The target is a BrnT family toxin from the Microgenomates group: MTVIKSLVWDDWNIDHIARHNVNPEEVEWVCSTRNVFAKGKQGTYKVIGQTQSGRYLTVIVAPRGRGWFYPVTARDSDKKEKRNVKNKIRT

The starting binder is a nanobody: QVQLVESGGGLVQPGGSLRLSCVDSRSDFDYIQENWYRQAPGKERELVAALDFLGLALYADSVKGRFTISRDNAKNTVYLQMRDLKPEDTAVYYCNLHDLLLGRSDPWGQGTQVTVSS

Predicted complex (target, then binder):
């Protein structure tokens, strides 16, 4: 059972991640496959994983209840984040 | 709810410059997109410039190269620097912020009038 059951999308978050070269399908993949899930600021969570194409993304999500989460932003992962995911995938 | 107050408008000749200001008392700008809109008489309100919380600025095609959006965190102020102003820039300008964390925008303020005329 995954922590994230479903993602909530609206024009705001779709447009925001698109401006940073991320599409909803990439975020859906990262959130529904093997990832690092950690607490973030202000009640958010950080989801770090790879897209289907192998791109490392860091997704910030805000809970909306009952396993629903709102993707607030998504960006390419930094070096530390990539290392964290690689270590978890190996184990 | 926070209602933003726009300032810095006025009457200016074509080719002139103005800097609009919008003071926001929020203590934390994580996940806030700052927007400037304008509305000319008889027209729909349109997005003029946006600055997202990751630092990417966007501009309407009609103002690219002439307008610059910026933020001064020390003053909690969002600016719209307008250069090479044209009569078609005449409008009421509104500052409006969207909180992606909460999924909502601030209420509209009264705006600030910019008039470009000889």
């Amino acid at each position: 059972m995954t922590v994230i059951k479903s993602l909530v999308w609206d024009d705001w978050n779709i447009d925001h991640i698109a401006r940073h070269n991320v599409n909803p399908e990439e975020v859906e993949w990262v959130c529904s496959t093997r990832n690092v899930f950690a607490k973030g600021k202000q009640g958010t969570y950080k989801v770090i994983g790879q897209t289907q194409s192998g791109r490392y993304l860091t997704v910030i999500v805000a809970p909306r209840g009952r396993g629903w989460f709102y993707p607030v932003t998504a960006r390419d992962s930094d070096k530390k984040e990539k290392r964290n995911v690689k270590n978890k995938i190996r184990t | 709810q926070v209602q933003l107050v726009e300032s810095g408008g006025g009457l200016v000749q074509p080719g002139g410059s103005l800097r609009l200001s919008c003071v926001d008392s929020r203590s934390d700008f994580d996940y806030i997109q700052e927007n400037w809109y304008r509305q000319a008489p008889g027209k729909e309100r349109e997005l003029v410039a946006a600055l997202d919380f990751l630092g990417l600025a966007l501009y309407a095609d009609s103002v690219k190269g002439r307008f610059t959006i910026s933020r001064d965190n020390a003053k909690n102020t969002v600016y719209l620097q307008m250069r090479d102003l044209k009569p078609e820039d005449t409008a009421v300008y509104y500052c409006n912020l969207h909180d992606l964390l909460l999924g909502r925008s601030d209420p509209w303020g009264q705006g600030t009038q910019v008039t470009v005329s000889s």

Numbering runs sequentially along each chain and follows no antibody scheme. The site on the toxin has a helical side, with Trp12, Asn13, His16, Arg19 and His20, and a strand side, with Lys41, Thr44, Ile60, Ala62, Arg64, Tyr70, Val72 and Thr73, plus Gln42 in a loop. The nanobody's CDR2 lies mainly against the helical side, while CDR1 and CDR3 reach both.

Nothing here has been tested at the bench, so every structure and every change in binding is a model's prediction. Each design is made from the best so far, which I call the reference, and is compared with it.

The first design is Leu100Tyr + Gly103Leu, in CDR3. Leu100 rests on the toxin's Asn13 and His16, and Gly103 grazes its Arg64. The predicted outcome is a gain in binding, and this becomes the reference. Tyr100 lies against the toxin's Trp12 and His16 and hydrogen-bonds to Arg19, while Leu103 meets its Arg64 and Tyr70. An aromatic ring with a polar tip seems suited to that helical surface, though either swap could be responsible.

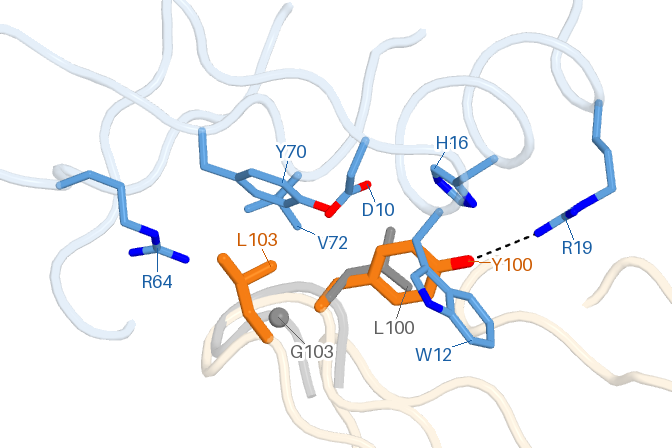
Leu100Tyr + Gly103Leu, with old side chains gray, new ones orange, and toxin residues including Trp12, His16, Arg19, Arg64 and Tyr70 blue. Dashes in these pictures mark polar contacts in a single prediction; some don't hold up in repeat predictions, and the text doesn't count them.

In Asp52Ser + Tyr100Gln, that tyrosine changes along with CDR2's Asp52, which touches the toxin's His16 and hydrogen-bonds to His20. Were the binder to take on both, the expected result would be a large loss of binding. The model cannot place this variant reliably, so there are no new contacts to read and no way to divide the blame.

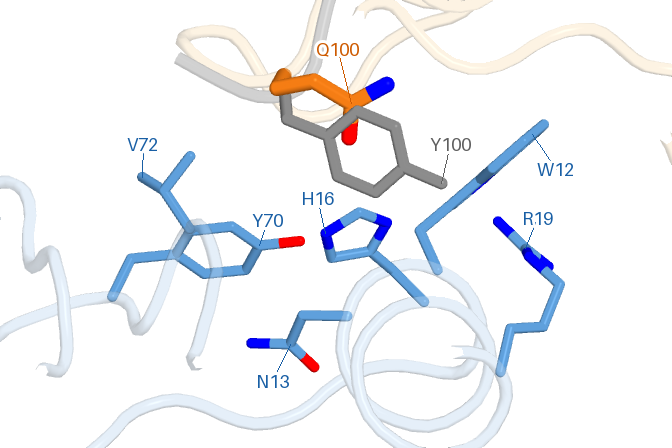
Tyr100Gln laid onto the reference pose, near the toxin's Trp12, His16 and Arg19.

Next is Leu56Asp + Leu102Arg. Leu56, in CDR2, covers the toxin's Arg19 and His20, while Leu102, in CDR3, has no consistent partner. Once both are in the sequence, predicted affinity is lower. Asp56 only brushes the toxin's His20, Arg102 finds nothing steady, and the binder's Asp52 loses its hydrogen bond, although its Asp30 settles against the toxin's Gln42. I suspect the missing leucine packing, perhaps along with repulsion between the CDR2 aspartates.

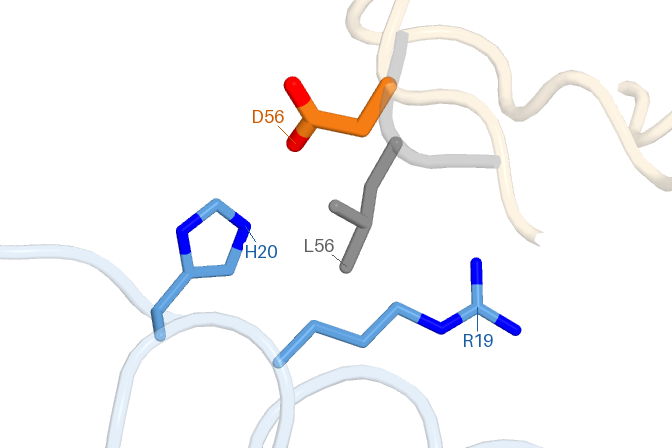
Leu56Asp beside the toxin's Arg19 and His20.

His98Pro replaces a CDR3 histidine that leans on the toxin's Trp12. The computed outcome is a large loss of binding, with no dependable pose. Proline removes the imidazole and restricts the backbone, so it may disturb both the contact and the shape of the loop.

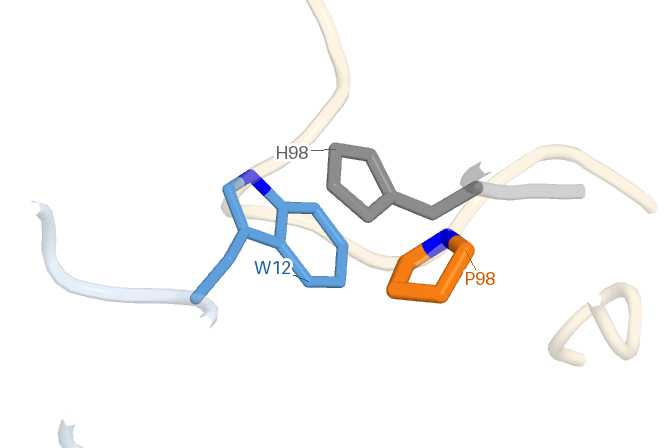
His98Pro laid onto the reference pose, beside the toxin's Trp12.

Asp30Ile + His98Arg changes the same histidine together with CDR1's Asp30, which hydrogen-bonds to the toxin's Gln42. With this pair, the model expects binding to weaken. Ile30 sits against the toxin's Lys41 and Gln42, and Arg98 still reaches its Trp12. The binder's Leu101 comes off Gln42, and its Asp28 now bonds to that residue through the backbone. Arginine may be a poor substitute for a compact ring, but the swaps are not separated.

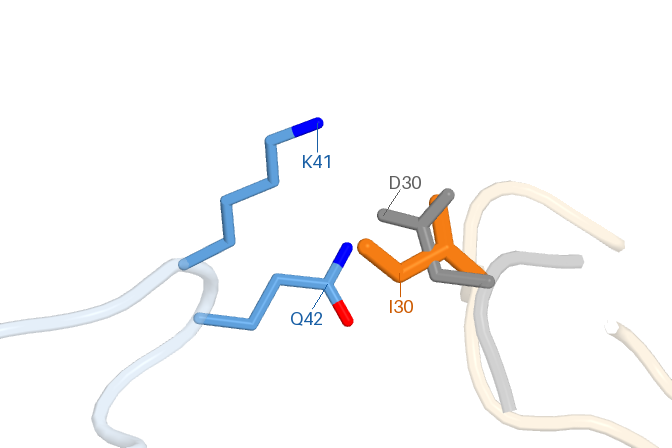
Asp30Ile beside the toxin's Lys41 and Gln42.

Phe53Thr + His98Leu again changes the histidine, now with CDR2's Phe53, which spans the toxin's His16 and Thr73. With both in place, computed affinity is far lower, and no convincing complex emerges. Losing both rings plausibly removes too much packing.

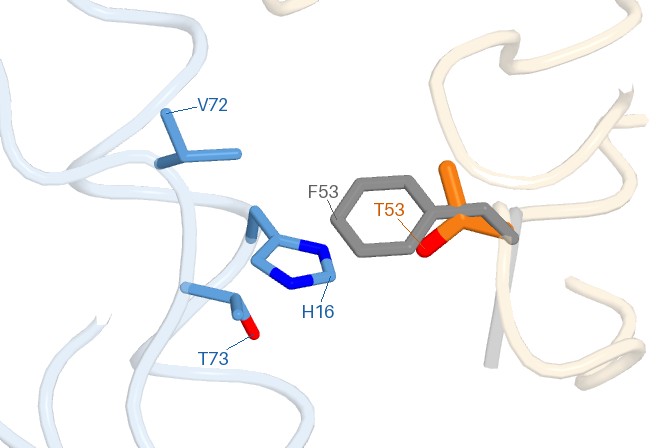
Phe53Thr laid onto the reference pose, near the toxin's His16, Val72 and Thr73.

Asp30Ile + Leu103Gly replaces the aspartate bonded to the toxin's Gln42 and the leucine lying on its Arg64 and Tyr70. The predicted outcome is stronger binding, so the reference now carries Ile30 and Tyr100, with glycine restored at 103. Ile30 again meets the toxin's Lys41 and Gln42, Gly103 just skims Arg64, and the binder's Leu101 leaves Gln42. Isoleucine may suit the aliphatic stems of lysine and glutamine, or glycine may relax CDR3. Either way, Arg98 becomes the likelier culprit in the earlier pairing.

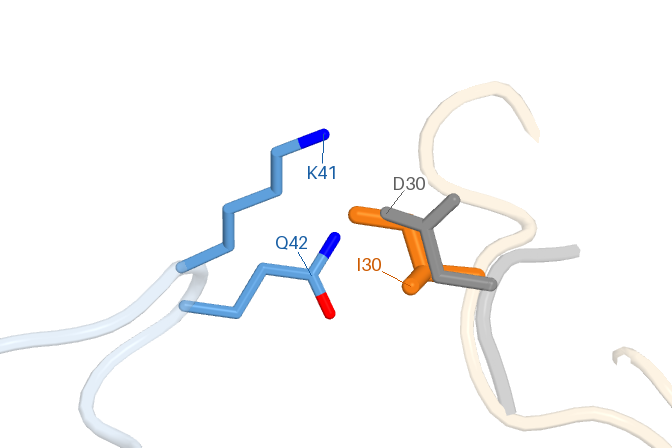
Asp30Ile with the toxin's Lys41 and Gln42.

Then comes Asp28Tyr + Asp52His. Asp28, in CDR1, hardly reaches the toxin's Gln42, whereas Asp52 touches its His16, bonds to His20 and, in this reference, forms a salt bridge with Arg19. Were the binder to adopt these, modelled binding would fall sharply. There is no trustworthy pose, but I suspect that histidine, larger and without the negative charge, cannot do the job of Asp52.

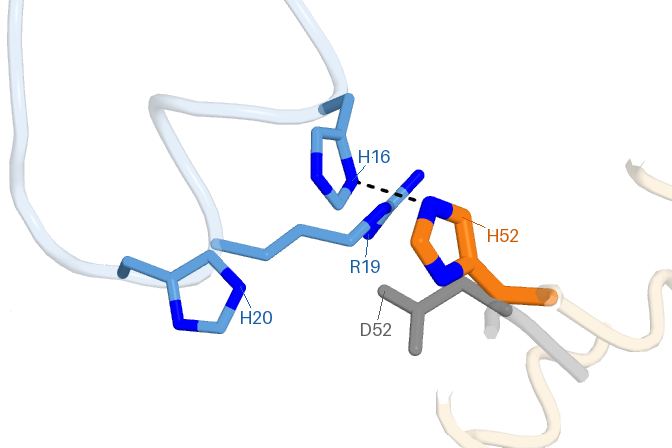
Asp52His among the toxin's His16, Arg19 and His20.

Leu58Arg alters a CDR2 leucine resting on the toxin's Arg19. Once it is in the sequence, predicted affinity is essentially unchanged, and the reference stays. Arg58 still lies against the toxin's Arg19, like charges close together, and the binder's Gln33 and Tyr100 lose their hydrogen bonds to it. The contacts do not explain why this costs so little.

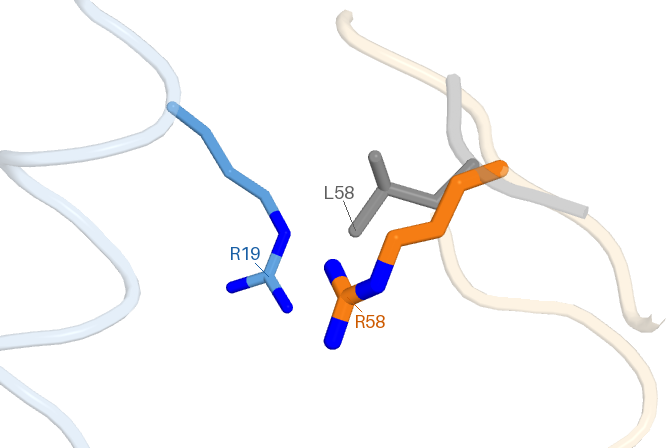
Leu58Arg beside the toxin's Arg19.

Asp28Phe + Leu56Phe replaces the aspartate at the fringe of the toxin's Gln42 and the leucine over its Arg19 and His20. The computed outcome is no real change in binding, and neither swap is kept. Phe28 makes a backbone hydrogen bond to Gln42, and Phe56 keeps the leucine's partners. Elsewhere the binder loses Asp52's bond to His20 and the contacts of Leu58 and Tyr100 with Arg19. Another hydrophobic residue seems acceptable at 56, though opposing effects could be cancelling.

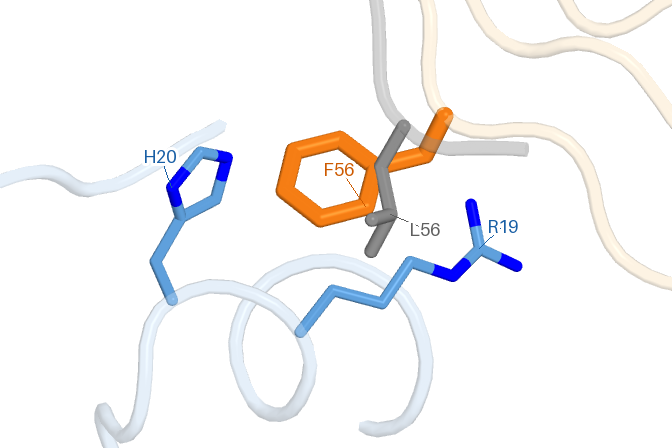
Leu56Phe beside the toxin's Arg19 and His20.

In Tyr31Arg + Tyr100His, the CDR1 tyrosine starts out on the toxin's Thr44, Ile60 and Val72, and the CDR3 tyrosine on its Trp12, His16 and Arg19. Taking on both swaps would, by prediction, cost a great deal of binding. The model finds no settled pose. A charge on that largely nonpolar strand patch is probably unwelcome, and histidine may cover less of the helical side.

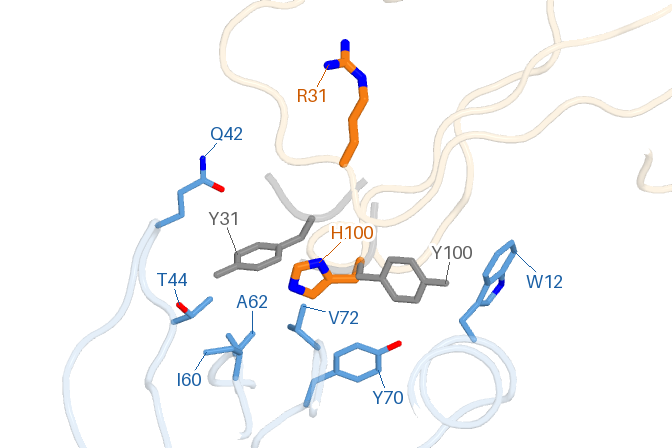
Tyr31Arg + Tyr100His laid onto the reference pose, near the toxin's Trp12, Thr44, Ile60 and Val72.

Phe53Pro + Leu101Asn changes the ring on the toxin's His16 and Thr73, and a CDR3 leucine whose backbone bonds to its Arg64. With these in the sequence, expected affinity is much lower. Pro53 keeps His16 but loses Thr73, while Asn101 preserves the backbone bond. New contacts from the binder's Asp28, Tyr31 and Leu54 to the toxin's Gln42, Lys41 and Arg75, respectively, do not compensate. The lost aromatic bridge is my guess, though asparagine may contribute.

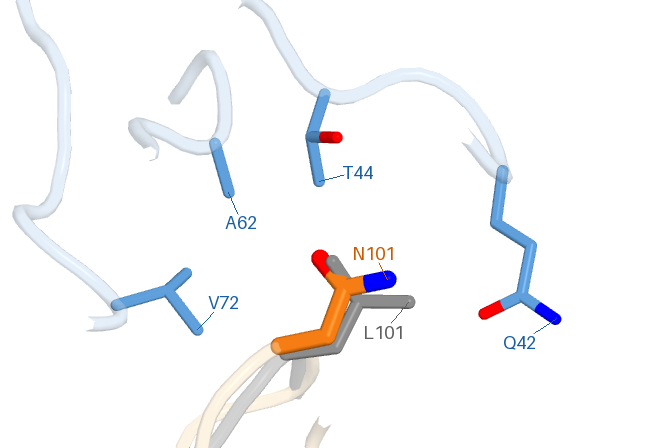
Leu101Asn near the toxin's Gln42, Thr44, Ala62 and Val72.

Tyr100Gln alone replaces the residue that lies on the toxin's Trp12 and His16 and bonds to Arg19. The modelled outcome is a loss of binding. Gln100 touches the toxin's Trp12 and Val72 and bonds to the Val72 backbone, but leaves His16 and Arg19, and the binder's Tyr31 slips off the toxin's Ile60. The new hydrogen bond apparently cannot repay the lost ring. The drop is milder than with Asp52Ser alongside, hinting that the serine did harm of its own.

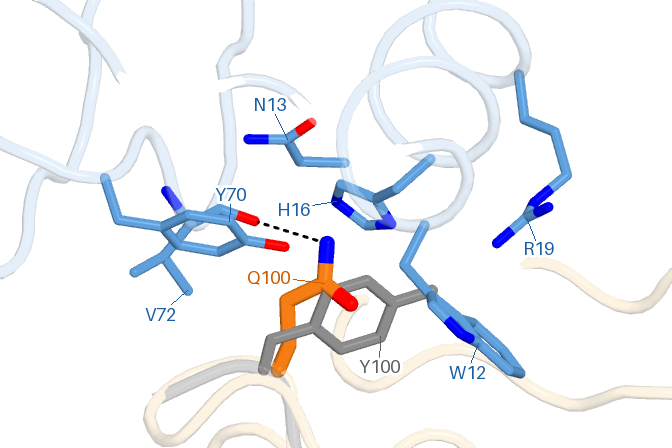
Tyr100Gln among the toxin's Trp12, His16, Arg19 and Val72.

Gly103Trp puts an indole where CDR3 only grazes the toxin's Arg64. Were the binder to take it on, the predicted result would be a large loss of binding. Trp103 reaches the toxin's Val8, Arg64 and Tyr70 and bonds to Asp10, while the binder's Tyr100 loses its bond to Arg19. More contact is not necessarily better contact, and the loop may need glycine's small size or backbone freedom.

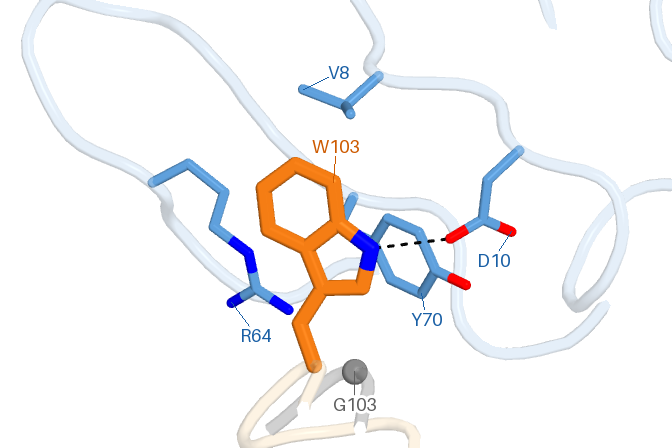
Gly103Trp among the toxin's Val8, Asp10, Arg64 and Tyr70.

Leu102Arg alone changes a CDR3 leucine that now brushes the toxin's Arg64. Once it is in the sequence, predicted affinity is higher, and Arg102 joins the reference. It too only brushes Arg64, so the contacts offer no explanation. The result does point to Leu56Asp as the trouble in their earlier pairing, albeit on a different reference.

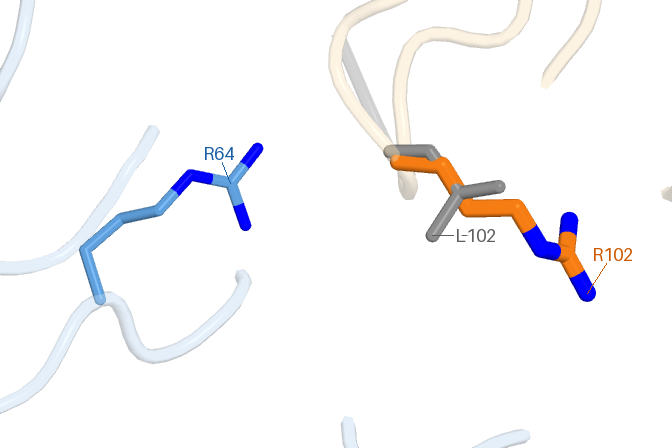
Leu102Arg near the toxin's Arg64.

In Leu54Phe + Ser105Ala, the CDR2 leucine rests on the toxin's His20 and the CDR3 serine skims its Trp12. The computed outcome is much weaker binding. Phe54 spreads over the toxin's His16, His20 and Thr73, and Ala105 has no stable partner. The binder's Asp52 gains a salt bridge to the toxin's Arg19 but leaves His16, while its Leu56 and Tyr31 lose the toxin's His20 and Ile60, respectively. The larger ring may be displacing its neighbours.

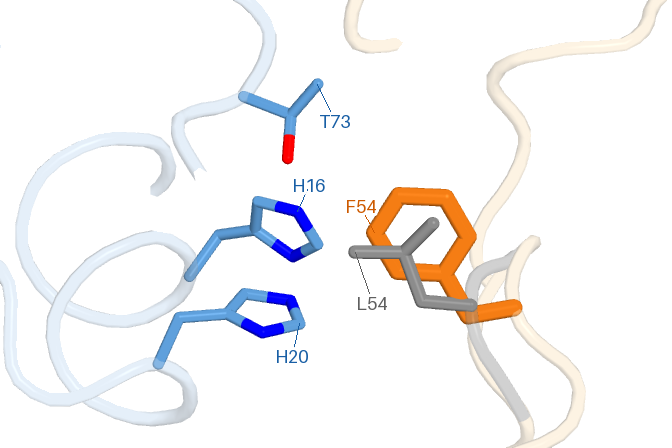
Leu54Phe among the toxin's His16, His20 and Thr73.

Tyr100Gln comes up again with Arg102 present, where the tyrosine lies on the toxin's Trp12 and His16 without the Arg19 bond. With this swap, the model expects binding to drop. Gln100 once more touches the toxin's Trp12 and Val72 and bonds to the latter's backbone, and the binder's Tyr31 loses Ile60. Its Asp52 and Leu54 pick up the toxin's Arg19 and His16 without making up the difference. This suggests that the tyrosine's value lies largely in its ring.

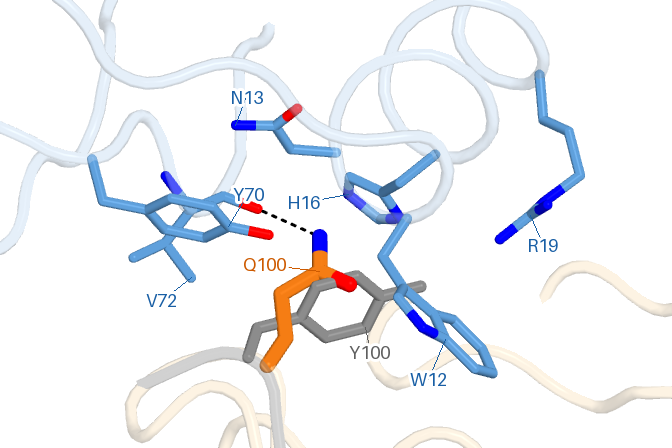
Tyr100Gln with the toxin's Trp12, His16 and Val72.

Asp28Ser + Asp52Met replaces one aspartate whose backbone bonds to the toxin's Gln42 and another that engages its His16 and His20. Once both are in, predicted affinity is far lower, and the binder's placement is uncertain. Serine could still offer the backbone bond, whereas methionine cannot mimic a carboxylate, so I suspect position 52.

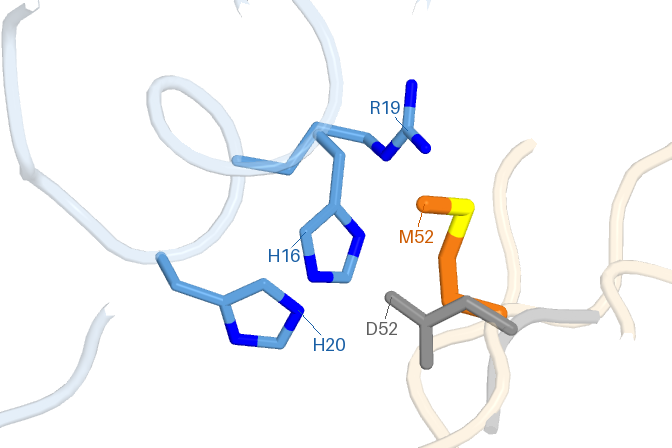
Asp52Met laid onto the reference pose, near the toxin's His16, Arg19 and His20.

The best design overall carries Asp30Ile + Leu100Tyr + Leu102Arg, has a confidently modelled interface, and is predicted to bind far better than the starting nanobody: QVQLVESGGGLVQPGGSLRLSCVDSRSDFIYIQENWYRQAPGKERELVAALDFLGLALYADSVKGRFTISRDNAKNTVYLQMRDLKPEDTAVYYCNLHDYLRGRSDPWGQGTQVTVSS

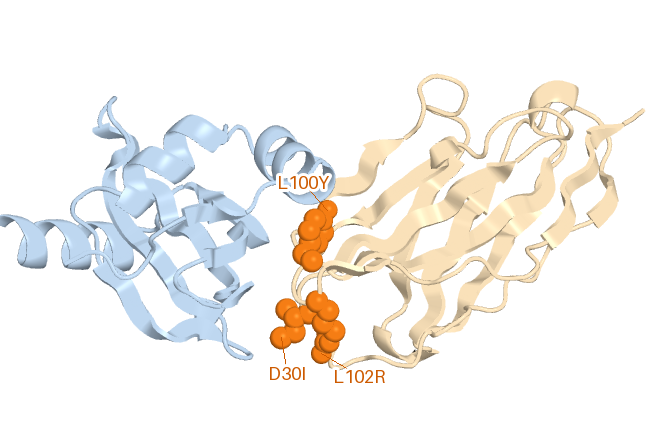
The final complex, with the toxin pale blue, the binder pale orange, and the side chains from Asp30Ile + Leu100Tyr + Leu102Arg as orange spheres.

The predictions favor a binder that lays rings on both sides of this site. The clearest case is Tyr100, on the toxin's Trp12 and His16. The binder's His98 on Trp12, Phe53 across His16 and Thr73, and Tyr31 on Thr44, Ile60 and Val72 also look worth keeping, though that evidence comes mostly from paired swaps. Near the toxin's Arg19 and His20, the preference seems to be for a small acid at binder position 52, with leucine at 54 and a hydrophobic residue at 56. Every design that replaces Asp52 fares far worse, although none changes it alone.

Elsewhere on the binder, the predictions favor Ile30 together with Gly103, and Arg102 for reasons the contacts leave open, while position 58 tolerates arginine. They argue against proline at 53 or 98, glutamine at 100 and tryptophan at 103, and probably against extra bulk at 54 or a charge at 31 or 56.